The target was a bacterial polymerase beta nucleotidyltransferase domain-containing protein, possibly a single domain of it.

Target sequence: MISPDIRKTIMECAREFDVKAVWIFGSSLEDDSVAHDIDLAVEGISPELFFKFYARLFMALPKPVDLVDLSQDLPIASIIRAKGVSIYER

Starting nanobody, numbered sequentially along the chain: QVQLQESGGGVVGPGGSLRLACAFSGRTSGIRIAAWFRQTPGEERDFVAAIFTRNDATSYGDFVEGRFTITRDNAKNTVNLQMNFLKPEDTADYYCAAHVRISPSGSEKYWGQGTQVTVSS

Predicted starting complex, target first:
């Protein structure tokens, strides 16, 4: 699980961009001591705002971020919804 | 490892233009995001622009207001920031940054040393 400070920052950015939901998945579900990246997925963001949100997270967070847009019909989306943990919902 | 070197900074009058370049060397095949940030003394770094290498999608900070354009040149292995209609408020150190996938499970953020842009009134 990611640290409380990292979680708070993600939630603030998510609220600012009025996204529907954010999940953590992959290695970010493990202890923070082994995770190198912050693996996030976002739902309910327009294509125009997705890259701005990604850039804001890149700036704001202490670790590199991998952001997946669940608004796309991607094979990985079902895996993230099944195995991920929601950390923000509007 | 990836090394980033900025160039193109300088002094220009208001309304002028500058073109910054960020040259990448080393293991550049893993770069996923290239970006520009800026910083004035005593303040945090501000996001200026980013480009995603997968599809060349771009994003800009709100203060850019359409005045800057980020582009990528794969032949020269550079990312450029064209800055037009410069204002005194744009005076800052400009830093290039990259998000680089270094392994299947890991990424790193890399920063350049910065290049100064001064817009004198």
């Amino acid at each position: 699980m990611i640290s409380p400070d990292i979680r708070k920052t993600i939630m603030e950015c998510a609220r600012e961009f009025d996204v529907k939901a954010v999940w953590i998945f992959g290695s970010s579900l493990e202890d923070d001591s082994v995770a190198h990246d912050i693996d996030l997925a976002v739902e309910g963001i327009s294509p125009e705002l997705f890259f701005k949100f990604y850039a804001r997270l890149f700036m704001a967070l202490p670790k590199p971020v991998d952001l997946v847009d669940l608004s796309q019909d991607l094979p990985i989306a079902s895996i993230i919804r099944a195995k991920g943990v929601s950390i923000y919902e509007r | 490892q990836v090394q980033l070197q900025e160039s193109g900074g300088g002094v220009v009058g208001p309304g002028g233009s500058l073109r910054l370049a960020c040259a990448f060397s080393g293991r550049t095949s893993g770069i996923r995001i290239a970006a520009w940030f800026r910083q004035t003394p005593g303040e945090e770094r501000d996001f200026v622009a980013a480009i995603f290498t997968r599809n060349d999608a771009t994003s800009y900070g709100d203060f850019v207001e359409g005045r800057f354009t980020i582009t990528r040149d794969n032949a020269k292995n550079t990312v450029n920031l064209q800055m037009n209609f410069l204002k005194p408020e744009d005076t800052a150190d400009y830093y290039c940054a990259a998000h680089v996938r270094i392994s299947p499970s890991g990424s790193e953020k890399y920063w350049g040393q910065g290049t100064q842009v001064t817009v004198s009134s």

Every structure and outcome here was computed, with designs judged by a predicted interface score rather than by experiment.

## Trial 1: All three loops

R32F/I33Y/N55G/R101K put two aromatic rings in the binder's CDR1, a glycine in CDR2 and a lysine in CDR3. The starting design had no reliable placement on the target, so the old residues' partners were unknown. The variant was inferior by the score. It too lacked a dependable pose, leaving the loss unexplained.

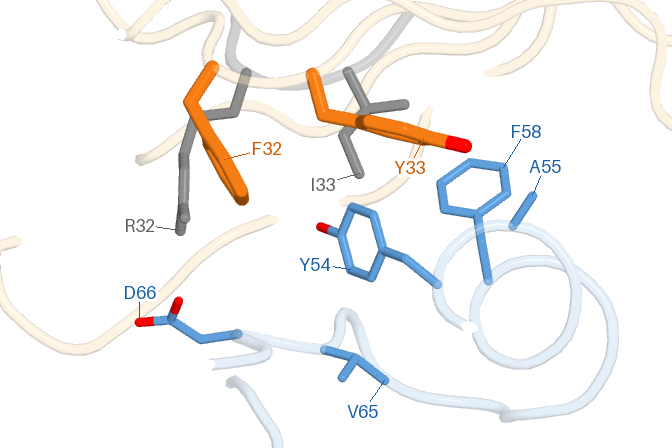
I33Y and R32F near target Y54, F58 and D66, with old side chains gray, new ones orange and target residues blue. The close-ups each come from a single predicted structure, whose polar contacts are dashed; only those that persist from model to model count as bonds in the text.

## Trial 2: Lysine and serine

R32K/H99S kept a positive charge in CDR1 and shortened a CDR3 side chain, neither with known contacts. The score was essentially unchanged, and the starting design remained the running best. The binding mode was still unresolved.

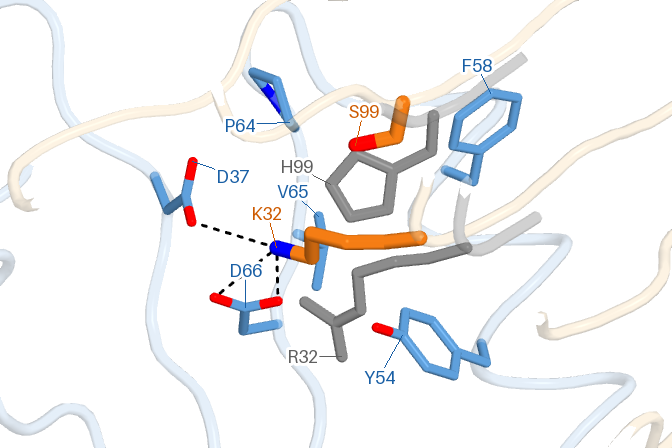
H99S and R32K with target D37, F58, P64 and D66.

## Trial 3: Two serines and an arginine

S59I/R101H/S107L exchanged two serines for hydrophobic residues and an arginine for histidine, again at sites with no assignable partners. Together the changes were predicted to destabilize the complex. No trustworthy pose emerged to suggest why.

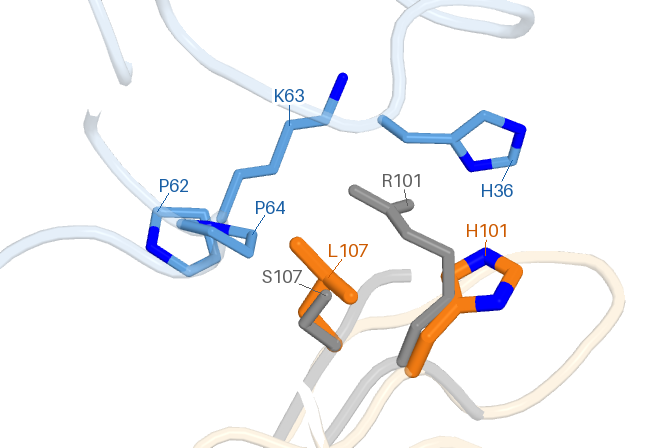
S107L and R101H near target H36, K63 and P64, with the old binder laid onto the new pose.

## Trial 4: Tryptophan and valine

F52W/S107V enlarged a CDR2 ring and replaced a CDR3 serine with a branched, nonpolar residue. What the original residues touched was uncertain. The pair proved inferior to the starting design by the score, and with neither design firmly placed, no contact could account for it.

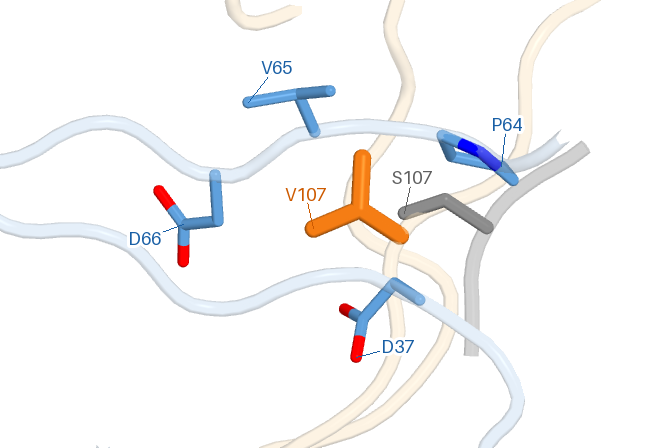
S107V beside target D37, P64, V65 and D66.

## Trial 5: Three conservative changes

R32K/N55Q/S105T preserved the chemical character of one residue in each loop, all with undefined contacts in the starting design. The variant was superior by the score and became the running best.

A credible pose now appeared. Binder K32 formed salt bridges with target D37 and D66, binder Q55 lay against target F51, and binder T105 grazed target H36 and D37. Lysine may have suited the spacing of the acidic pair, and the extra methylene of glutamine may have helped it reach the ring, but no change was tested alone.

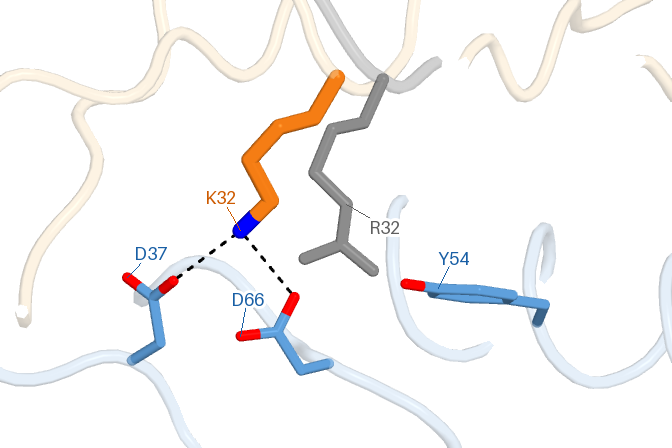
R32K with target D37, Y54 and D66.

## Trial 6: Two positive charges

F52K/S107R altered two contact residues. Binder F52 had rested on target F51, Y54 and A55. Binder S107 had hydrogen-bonded to target D37, including through its backbone, and packed against target P64.

The changes were predicted to destabilize the complex greatly, and the pose became uncertain. Lysine probably matched the nonpolar helical patch poorly, while arginine, although complementary in charge to aspartate, may have been too long for the serine's place.

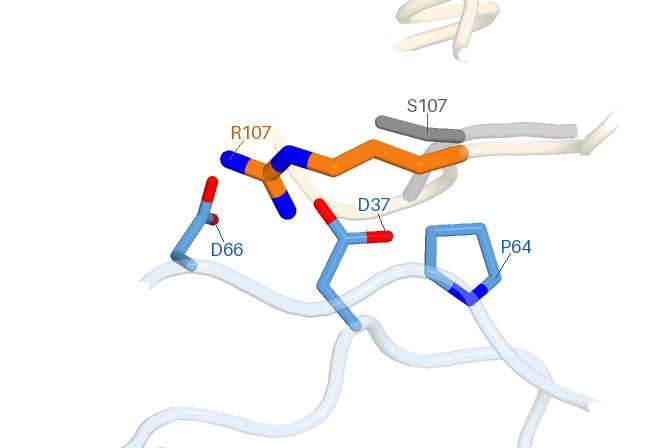
S107R near target D37, P64 and D66, with the variant laid onto the earlier design's pose.

## Trial 7: A pair in CDR3

H99Y/E108D enlarged a residue that had packed against target F58 and P64 and shortened one that had only brushed target P64. By the score, the result was far inferior to the running best. The binder could no longer be placed reliably. Crowding by tyrosine was a plausible cause, though its effect could not be separated from that of the aspartate.

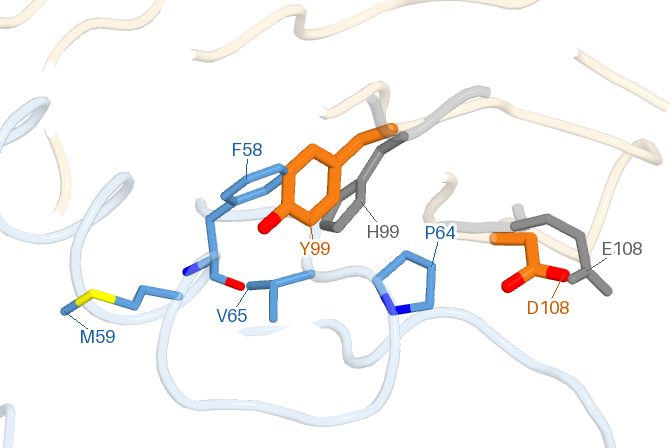
H99Y and E108D near target F58 and P64, with the variant superimposed on the earlier design's pose.

## Trial 8: Three packing positions

F52W/S59G/H99L changed residues facing the target's helical surface. Binder F52 had covered target F51, Y54 and A55, binder S59 had met target F51, and binder H99 had touched target F58 and P64. The combination was predicted to destabilize the complex and yielded no dependable contacts. Tryptophan had now appeared in two losing variants, hinting that a larger ring fitted poorly, though both carried other changes.

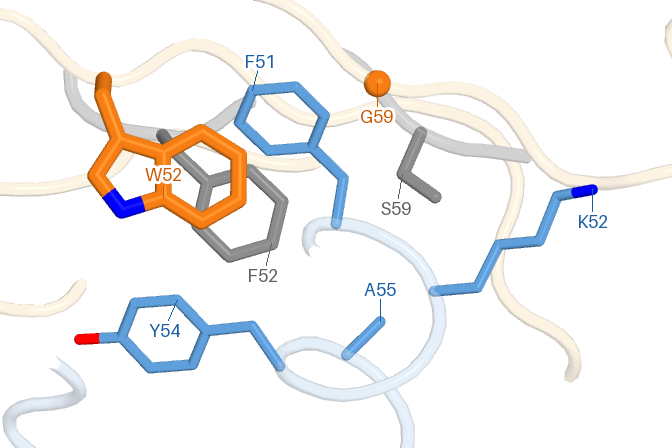
F52W and S59G with target F51, K52, Y54 and A55.

## Trial 9: Size and charge

A57V/S59N/G106L/K109D enlarged three small residues and reversed a charge. Binder A57 and S59 had contacted target F51, and binder G106 had skimmed target D37. Binder K109 had lain against target F58 and hydrogen-bonded to its backbone.

The variant was markedly inferior by the score, with no well-defined pose. Aspartate cannot replace lysine as a donor to a backbone carbonyl, which may have contributed, as may the added bulk elsewhere.

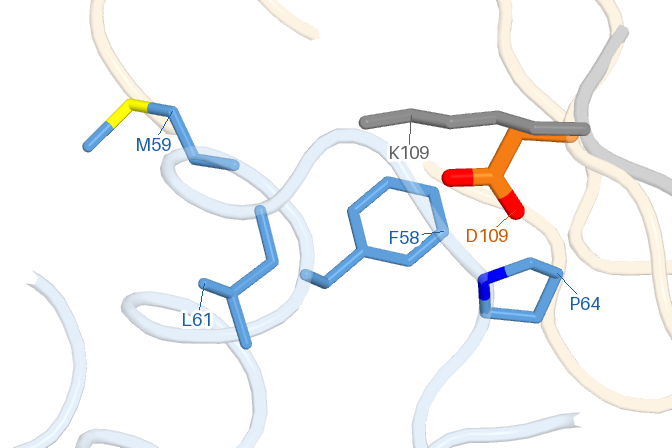
K109D near target F58, M59 and L61, with the variant laid onto the earlier design's pose.

## Trial 10: Acid to amide

D56N removed a negative charge from a CDR2 residue that had no persistent contact with the target. Predicted stability stayed about the same, and the change was not kept. The asparagine found no steady partner either, so the charge here seemed to matter little.

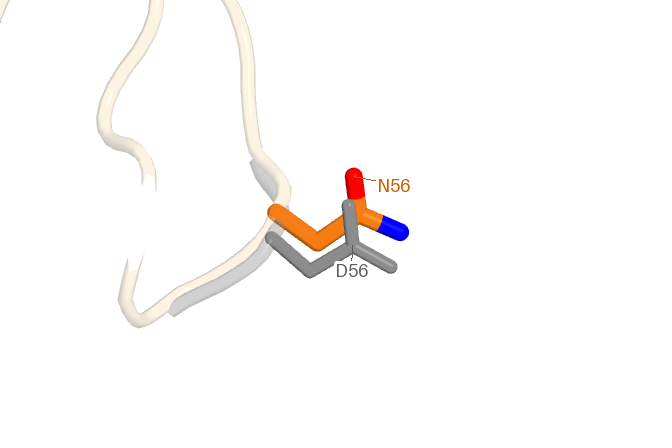
D56N, with no target residue near enough to be drawn.

## Trial 11: Two alanines

A35V/A97F enlarged two binder alanines that had both packed against target F58. This design was inferior by the score, and its placement was unreliable. The target's ring probably needed the room left by the small methyl groups, so extra hydrophobic bulk may have obstructed it.

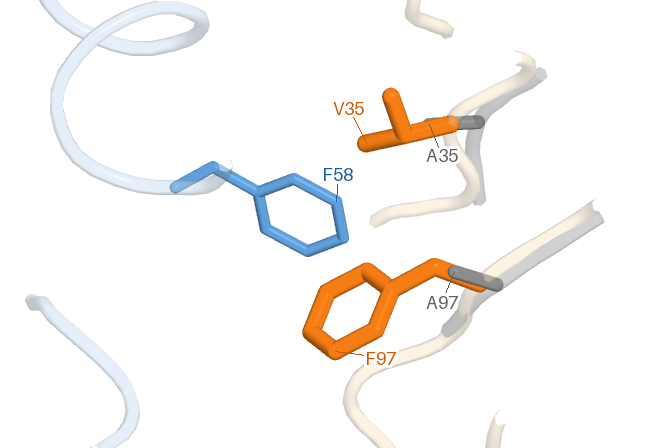
A97F and A35V around target F58, with the variant superimposed on the earlier design's pose.

## Trial 12: Branched residues and a histidine

In T28I/T53V/R54V/G106H, neither threonine had been in steady contact with the target. Binder R54 had formed a salt bridge with target D66, and binder G106 had lightly touched target D37. The set was predicted to stabilize the complex and was carried forward.

Binder H106 now packed against target H36, while binder I28, V53 and V54 had no lasting partners. The new ring contact may have outweighed the lost salt bridge, since exposed ion pairs often contribute little, but the four effects were not separated.

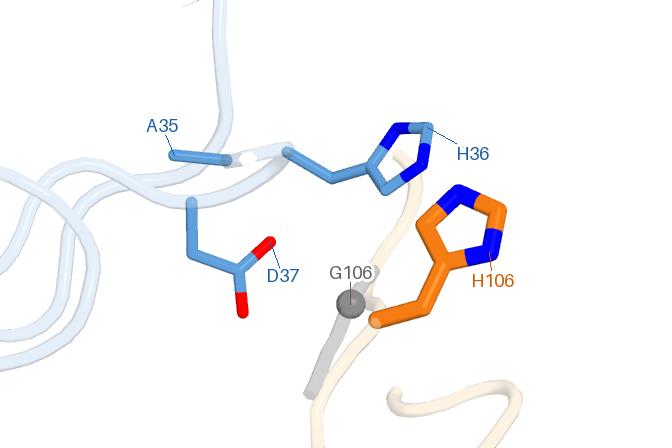
G106H beside target A35, H36 and D37.

## Trial 13: Histidine to glycine

H99G removed the side chain of a residue that had packed against target F58, P64 and V65 and hydrogen-bonded to the backbone of that valine. The variant was superior by the score and became the running best.

Binder G99 made only glancing contact with target F58, while binder K109 gained packing against target P64. This single change suggested that histidine, for all its contacts, had crowded the site, or that glycine let CDR3 settle into a more favorable shape.

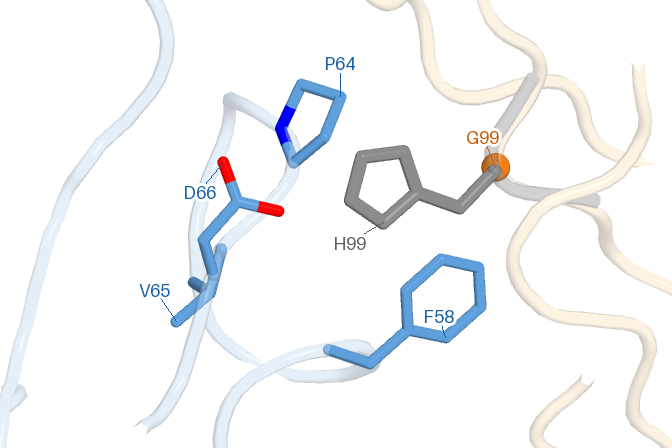
H99G with target F58, P64, V65 and D66.

## Trial 14: Facing the aromatic patch

F52L/A57M/A97M/G99Y replaced the binder ring that had covered target F51, Y54 and A55, and enlarged three small residues. Binder A57 had touched target F51, while binder A97 and, faintly, G99 had touched target F58. A large destabilization was predicted, and no reliable pose remained. Overfilling the space around target F58 would agree with trials 7 and 11, although the CDR2 changes could also have been responsible.

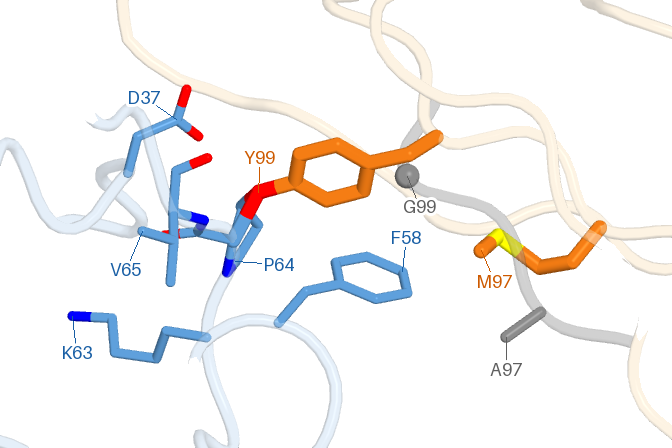
G99Y and A97M near target F58, P64 and V65.

## Trial 15: A pair in CDR2

D56N/T58I changed two binder residues that had made no consistent contact with the target. The pair was predicted to stabilize the complex, and both changes were kept.

Neither new residue engaged the target steadily. Elsewhere, binder framework R45 gained packing against target M59, and binder K109 lost its contact with target P64. D56N alone had been neutral in an earlier background, which pointed toward T58I or the combination, but the contacts did not explain the gain.

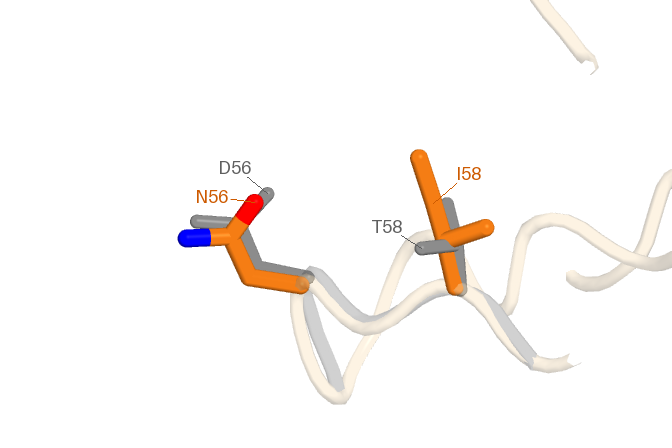
D56N and T58I, with no target residue close enough to be shown.

## Trial 16: Polar exchanges

Q55N/T105S/H106S/S107N exchanged four polar residues for others. Binder Q55 had leaned on target F51, and binder T105 had grazed target H36 and D37. Binder H106 had met target H36, and binder S107 had hydrogen-bonded to target D37 while touching target P64.

The score placed this variant far below the running best, and its pose was indeterminate. Polarity alone was apparently insufficient: three side chains lost reach, and asparagine may have disturbed the serine's hydrogen-bond geometry.

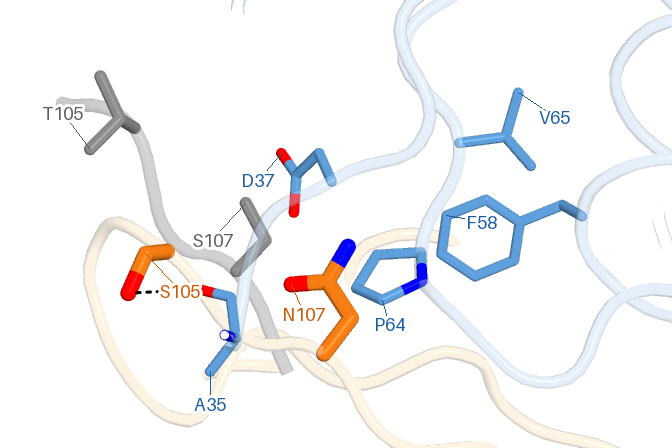
S107N and T105S with target A35, D37 and P64.

## Trial 17: Shape and charge

I33L/F52L/A97G/T105D reshaped three nonpolar residues and added an acid. Binder I33 had contacted target Y54 and F58, binder F52 had covered target F51, Y54 and A55, and binder A97 had met target F58. Binder T105 had brushed target H36 and D37.

The changes were predicted to destabilize the complex severely, leaving no interpretable contacts. Looser packing on the aromatic patch and repulsion between the new aspartate and target D37 were both possible causes.

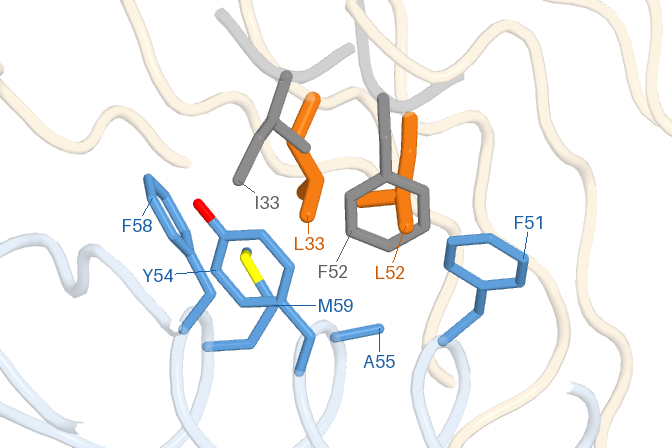
F52L and I33L with target F51, Y54, A55 and F58.

## Trial 18: Lysine to tryptophan

K109W replaced a lysine that had packed against target F58 and hydrogen-bonded to the backbone of target F58 and L61. The variant was far inferior by the score and could not be positioned with confidence. Lysine probably suited this site because its slender, flexible chain could lie along the ring while its amine reached the carbonyls. Neither a rigid indole nor the aspartate of trial 9 would readily do both.

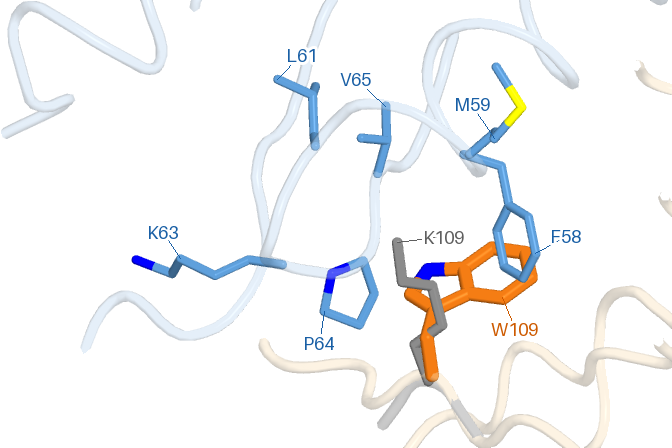
K109W near target F58, L61 and P64, with the variant laid onto the earlier design's pose.

## What the predictions favored

The best design overall came from trial 15. It carried T28I/R32K/T53V/R54V/N55Q/D56N/T58I/H99G/S105T/G106H and was far superior to the start by the score, although its interface was predicted with only moderate confidence.

Final sequence: QVQLQESGGGVVGPGGSLRLACAFSGRISGIKIAAWFRQTPGEERDFVAAIFVVQNAISYGDFVEGRFTITRDNAKNTVNLQMNFLKPEDTADYYCAAGVRISPTHSEKYWGQGTQVTVSS

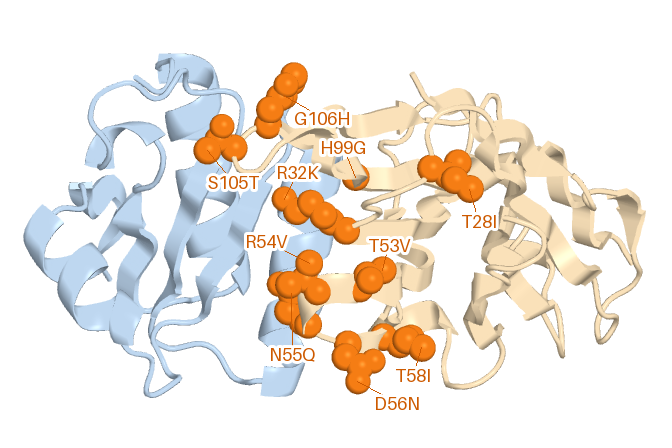
The whole final complex, with the target pale blue, the binder pale orange and side chains that differ from the start as orange spheres.

The predictions favored a closely fitted, largely nonpolar surface over the target's helical F51, Y54, A55, F58 and M59. The binder's loops supplied a branched I33, an aromatic F52, small A57 and A97, and the longer polar Q55. Its framework added packing from F37, R45, F47 and W111, and a salt bridge from D62 to target K52, although these positions were never varied.

Around that patch, the favored binder offered a lysine at position 32 for target D66, a histidine at 106 for target H36, and a small hydrogen-bonding serine at 107 for target D37. The clearest evidence, from single changes in the binder, supported glycine over histidine at 99 and lysine over tryptophan at 109, where the lysine bonded to the target's backbone.

The predictions disfavored variants that replaced binder F52, S107 or K109, or that put bulkier residues at binder positions 35, 97 and 99, around target F58. Most of those changes came in groups, so they served as cautions rather than firm rules for each position.